# A nanobody against the mRNA interferase RelE/StbE

The surface this nanobody covered on the bacterial mRNA interferase RelE/StbE consists of β-strands bordered by loops and short helical stretches. The strands present mostly hydrophobic side chains, with acidic and basic residues around them.

Target sequence: MPFEILYHPDVKLYDLQNIDKKTREKIKNVIEKRLRVAPQHYGKPLRKTLKGYWKLRVGDYRVVFKISGDEIWILGIIHRKDVY

Starting nanobody: QVQLVESGGGLVQPGGSLRLSCAASGSTFSSDSRGWYRQAPGKQRELVAHITRSGFKIYADSVKGRFTISRDNAKNTVYLQMNSLKPEDTAVYYCNEAKNLAYVLLGGPGEGYLSWGQGTQVTVSS

Predicted starting complex, target first:
Amino acid sequence: MPFEILYHPDVKLYDLQNIDKKTREKIKNVIEKRLRVAPQHYGKPLRKTLKGYWKLRVGDYRVVFKISGDEIWILGIIHRKDVY
Amino acid sequence: QVQLVESGGGLVQPGGSLRLSCAASGSTFSSDSRGWYRQAPGKQRELVAHITRSGFKIYADSVKGRFTISRDNAKNTVYLQMNSLKPEDTAVYYCNEAKNLAYVLLGGPGEGYLSWGQGTQVTVSS
């Protein structure tokens, strides 16, 4: 069953704007392809103290998202080097 | 640079309430996320709550329903209302600023996270 992908306003206004256009479109395509149909297959849970929060690796980027019913909220996108 | 100053800690009986405040001064990131971590003796620092500039909130499961985070962007201040306090809430509470929520959620506090207050002690004891 496909999920509805929703981007948090802060992601649209800030996270994505810090990424070049070509890479931005690649990341969005991977999110739409993978998370719409199998978010729990492609994603990994963040930690047990934050139930419902997940991460997805897209090349050199990490995408954090929340699964809520039939919706997936994209909450952040950052480069792997900025994570640690 | 941003400077963070916590206030509102103290000693309280179980079941009581406290309100923590964190005032920020100086430059801030345009998409900042602010909130609270805590560290009890002998334990690692753990996330309590964070709130984005646009008002999106996250809470650790252990405090959901008891704690409420809020922010007043005009005053550059973030608040943590702590209700129904328990002895296990005893800790030093640290105010924190991160570039965005992804840094908080991924749990990697390295050089890209950002500013920390000096902490305020909360003690819940009868």

Residues are numbered sequentially along each chain, without an antibody numbering scheme. At the start, the binder's CDR3 lay across target Y53, V64, L75 and I78, its CDR2 met H8 and D10, and its CDR1 touched Y14. Framework residues contacted the target loop from T49 to K51. All structures and outcomes here were computed, and none was measured in a laboratory.

## 1. L106→T and G107→R

This CDR3 variant was predicted to bind more weakly than the starting design and was dropped. Binder L106 had packed against target K55, V64, I78 and V83, whereas the shorter, more polar threonine only grazed its neighbors. R107 gained hydrogen bonds to target R47 and the backbone of D82 and V83. These may not have made up for the lost packing, although the two effects could not be separated.

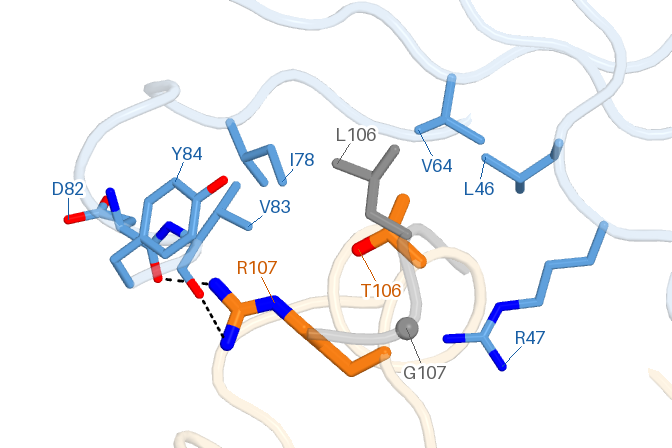
L106→T and G107→R near target R47, V64, I78, D82 and V83, with old side chains gray, new ones orange and target residues blue. Throughout, dashed lines are the polar contacts of just the one model drawn; only those that persist from model to model count as bonds in the text.

## 2. Y59→F

Removing this CDR2 hydroxyl was predicted to be harmless but brought no gain, so the starting design stayed. Either ring only brushed target L50, which suggests that the hydroxyl contributed little.

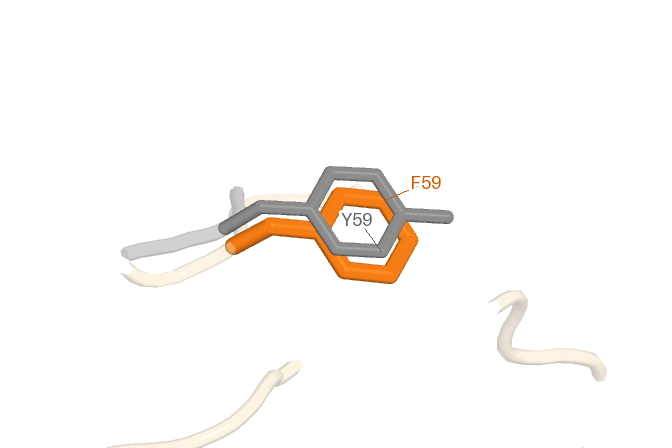
Y59→F, with no target residue near enough to be drawn.

## 3. I58→V and N100→R

Predicted binding was stronger, and this variant became the best design so far. In CDR2, valine kept isoleucine's packing on target Y53. In CDR3, N100 had hydrogen-bonded to target D15, while the longer, positively charged arginine formed a salt bridge with it and reached the backbone of L75.

The charge pairing was a plausible source of the gain, though this variant alone could not show that. Elsewhere, binder S30 and S31 left target Y14, binder T52 lost its bond to D10, and binder D32 came near that like-charged aspartate.

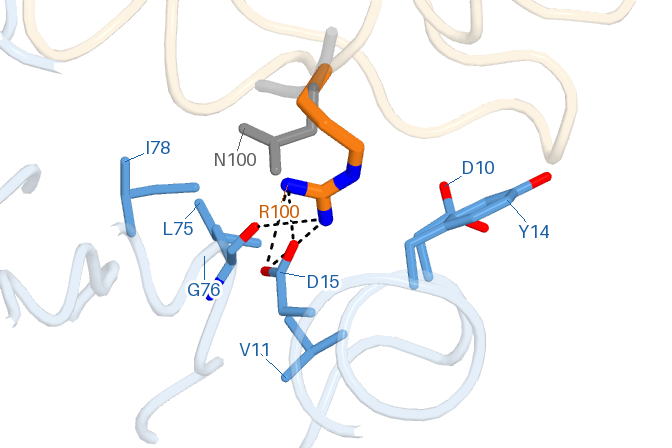
N100→R among target D10, Y14, D15, L75 and I78.

## 4. S54→K and F56→R

These CDR2 substitutions scored far below the best design so far and were discarded. Binder S54 had lain at the edge of target H8 and D10, and F56 had packed on H8 and L75. The variant could not be placed reliably on the target, so its contacts were unknown. Losing the aromatic ring or crowding the site with long, charged side chains could each have been responsible.

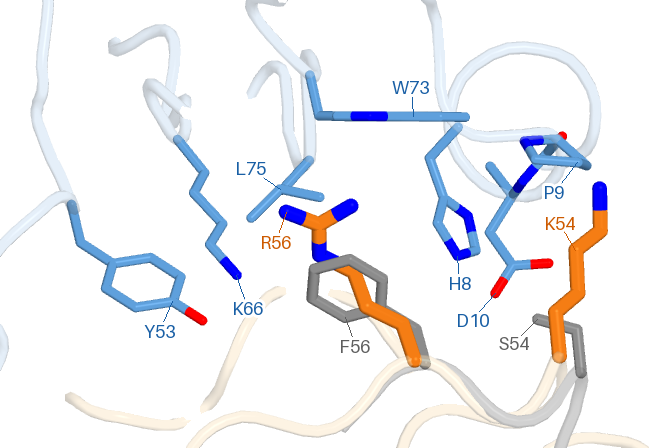
S54→K and F56→R laid onto the earlier design's pose, near target H8, D10, W73 and L75.

## 5. S31→R

The calculation favored this CDR1 substitution, and it was carried forward. The serine had no consistent contact, but arginine packed on target Y14, as its long chain and flat guanidinium group often do against aromatic rings. Binder T52 also gained packing and a hydrogen bond with target H8, F56 reached W73, and D32 was no longer close to D10. The benefit may therefore have included a resettling of nearby residues.

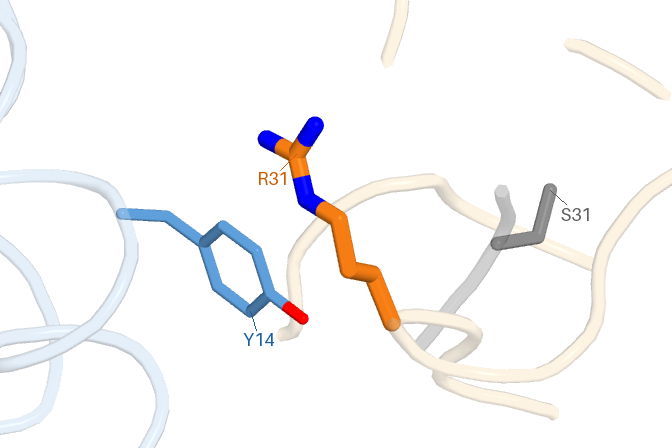
S31→R beside target Y14, with the old binder laid onto the new pose.

## 6. R100→N

Restoring the original asparagine was predicted to be harmful, so arginine stayed. The salt bridge to target D15 and the bond to the L75 backbone disappeared, leaving N100 only a glancing contact with I78. Binder R31 paired with D15 instead, while T52 lost hold of H8. Because position 100 changed alone, this variant supported a role for arginine in the gain of variant 3.

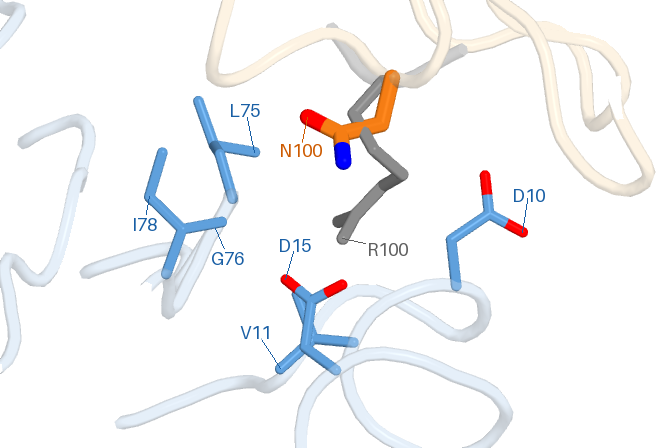
R100→N near target D10, D15, L75 and I78.

## 7. L105→D

Predicted binding was much weaker with this CDR3 substitution, and it was rejected. Binder L105 had nestled against target Y53, V64 and L75, with a backbone hydrogen bond to R47. The aspartate variant yielded no trustworthy arrangement of the complex. A likely reason is that a carboxylate in this hydrophobic patch would have to shed water while supplying little of leucine's packing.

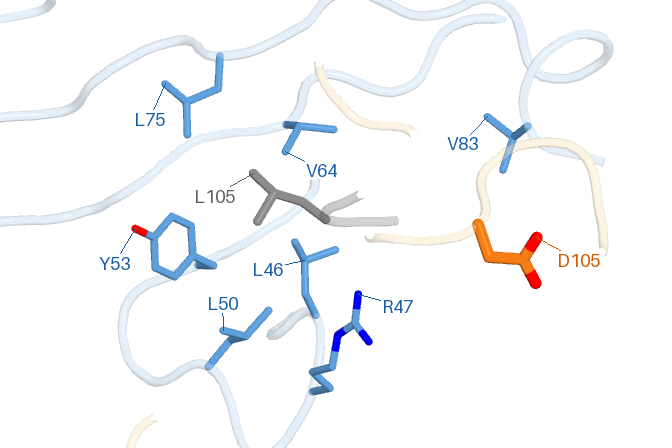
L105→D laid onto the earlier design's pose, among target R47, Y53, V64 and L75.

## 8. Y113→L

This CDR3 variant scored above the best design so far and replaced it. Neither tyrosine nor leucine made lasting contact with the target, so the contacts did not explain the gain. An indirect effect on the loop's shape was possible.

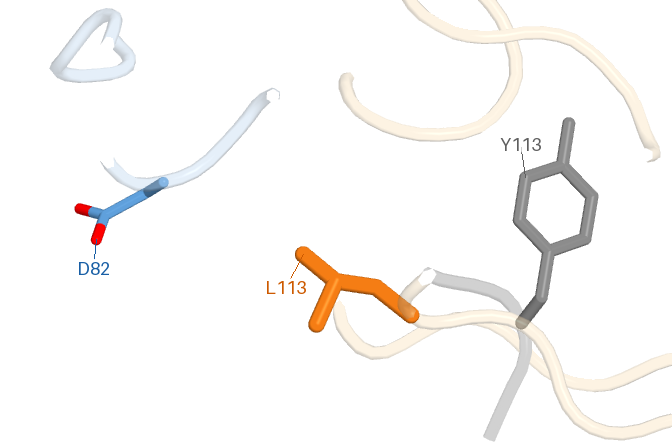
Y113→L, shown with target D82.

## 9. A102→D and L106→E

The calculation strongly disfavored this pair of CDR3 substitutions, and neither was kept. Binder A102 had packed on target I78, but aspartate only skimmed V64 and G76. E106 formed a salt bridge with target R62 in place of leucine's packing on V64, I78 and V83. Binder T52 also lost its contacts with H8.

As in variant 1, new polar contacts accompanied lost hydrophobic packing and a poorer prediction. The acids probably suited this nonpolar surface badly, though their individual costs were unknown.

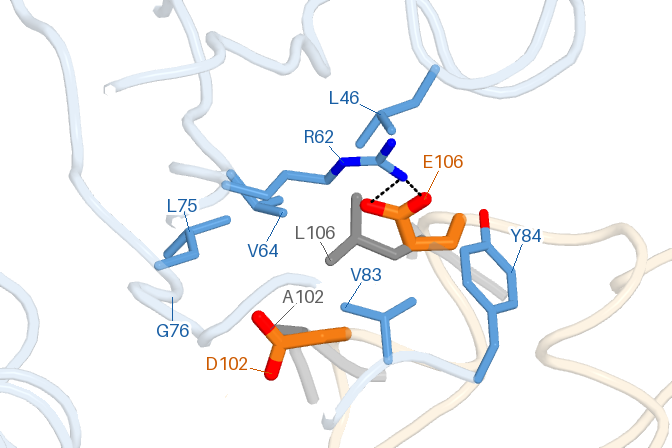
A102→D and L106→E near target R62, V64, G76 and V83.

## 10. G108→V and L114→Y

With these CDR3 substitutions the nanobody was predicted to bind more tightly, and both were adopted. Binder G108 had scarcely reached target R47, whereas valine packed on V83, a contact that binder L106 now gave up. Position 114 had no stable contact before or after. Valine's hydrophobic packing was the visible explanation, but an indirect contribution from tyrosine could not be excluded.

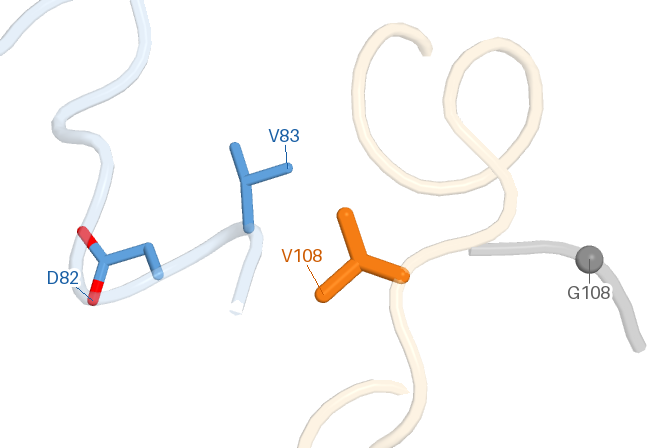
G108→V beside target D82 and V83, with the old binder laid onto the new pose.

## 11. F56→Y

Predicted binding was essentially unchanged, and phenylalanine was retained. Tyrosine packed on the same target residues, H8, W73 and L75. This CDR2 site apparently accepted either aromatic ring and gained nothing from a hydroxyl.

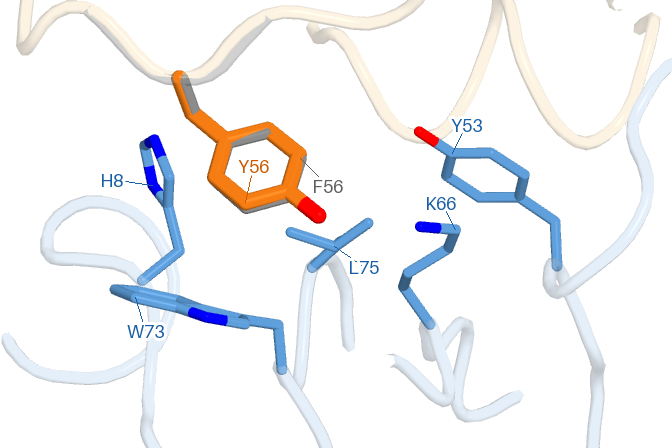
F56→Y against target H8, W73 and L75.

## 12. T52→V and Y103→I

This variant was predicted to bind far more weakly and was set aside. In CDR2, T52 had packed on and hydrogen-bonded to target H8. Valine has a similar shape but no hydroxyl, and it made only faint contact. In CDR3, isoleucine lost most of tyrosine's contact with target I78. Binder F56 also left W73, and L106 left I78. Two parts of the interface loosened together, so neither substitution could be singled out.

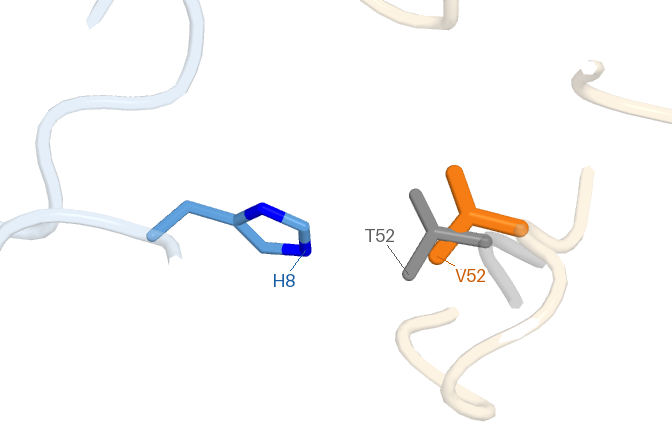
T52→V next to target H8.

## 13. R100→N

Repeated on the newer design, this reversal again scored below the best design so far, and arginine remained. Asparagine lost the salt bridge with target D15 and only grazed I78, while binder L106 lost its packing on I78. Binder R31 once more paired with D15, which apparently could not replace what arginine supplied at position 100.

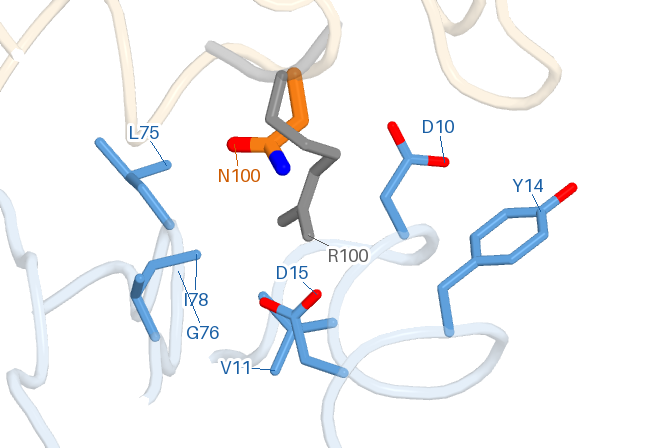
R100→N among target D10, Y14, D15, L75 and I78.

## 14. Y59→F

On the newer design, this substitution made no appreciable difference to predicted binding and was not kept. Both rings again sat at the fringe of target L50, consistent with a peripheral position.

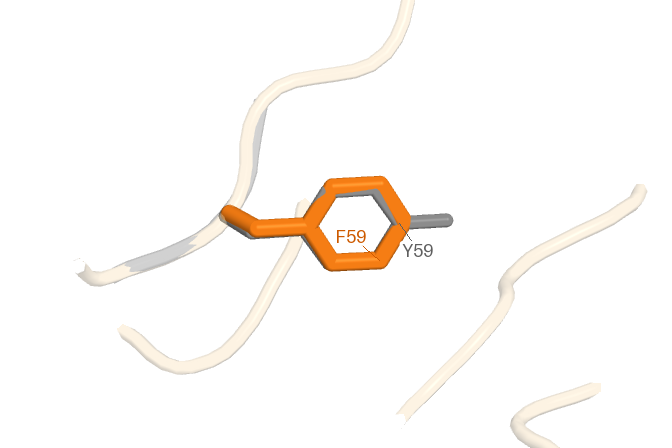
Y59→F, with no target residue within drawing range.

## 15. A102→I

This variant scored about level with the best design so far, so alanine stayed. Isoleucine extended the packing from target I78 to V64, G76 and I77, but binder L106 lost its own contact with I78. The larger side chain may simply have competed with its neighbor for the same surface.

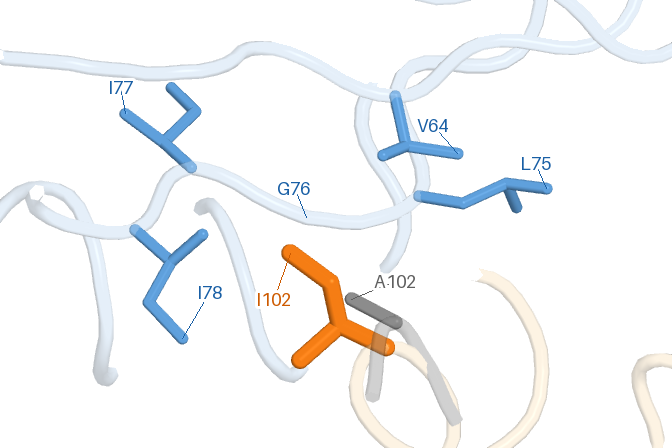
A102→I against target V64, G76, I77 and I78.

## 16. R100→S and V108→P

Together, these CDR3 substitutions were predicted to be very harmful, and they were dropped. The short, uncharged serine lost the salt bridge to target D15 and made no regular contact. Proline kept little of valine's packing on target V83 and may have constrained the loop. The earlier reversals suggested that losing arginine was part of the cost, while proline's share was unknown.

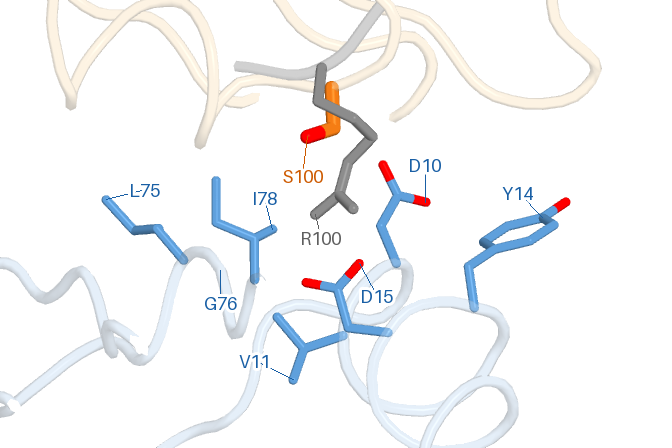
R100→S near target D10, Y14, D15, L75 and I78.

## The final design

The best design overall was variant 10, carrying S31→R, I58→V, N100→R, G108→V, Y113→L and L114→Y. It scored far above the starting nanobody, and its interface was modelled with confidence.

Final nanobody: QVQLVESGGGLVQPGGSLRLSCAASGSTFSRDSRGWYRQAPGKQRELVAHITRSGFKVYADSVKGRFTISRDNAKNTVYLQMNSLKPEDTAVYYCNEAKRLAYVLLGVPGEGLYSWGQGTQVTVSS

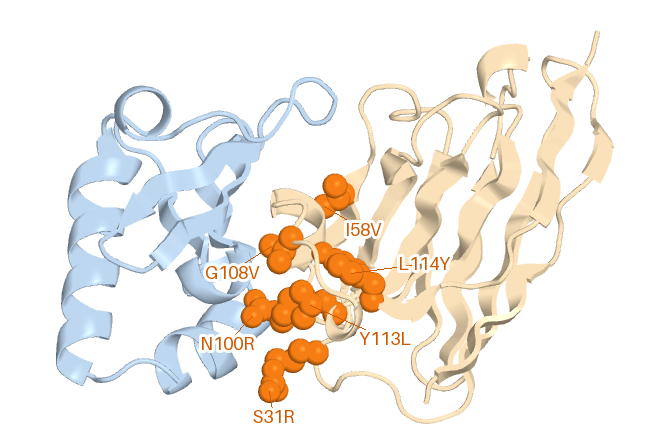
The final complex, with the target pale blue, the binder pale orange and side chains that differ from the start as orange spheres.

## What this target wants from a binder

The predictions favored a hydrophobic CDR3 core, with binder L105 on target Y53, V64 and L75, and L106 on V64 and I78. Binder A102 and Y103 also covered I78, and V108 met V83. Around this core, arginine was favored at binder position 100, opposite target D15, and at 31, against Y14.

In CDR2, either phenylalanine or tyrosine suited position 56, over target H8, W73 and L75, and T52 supplied a hydrogen bond to H8. Backbone hydrogen bonds joined binder V104 and L105 to target R47, and framework D61 to T49, although their importance was not tested separately.

The calculation disfavored aspartate at binder position 105 and the loss of arginine at 100. Paired substitutions also argued for caution with polar residues at 106, an acid at 102, long basic side chains at 54 and 56, and replacing T52 and Y103 together. New salt bridges or extra packing brought no predicted gain in several variants where existing hydrophobic contacts were given up in exchange.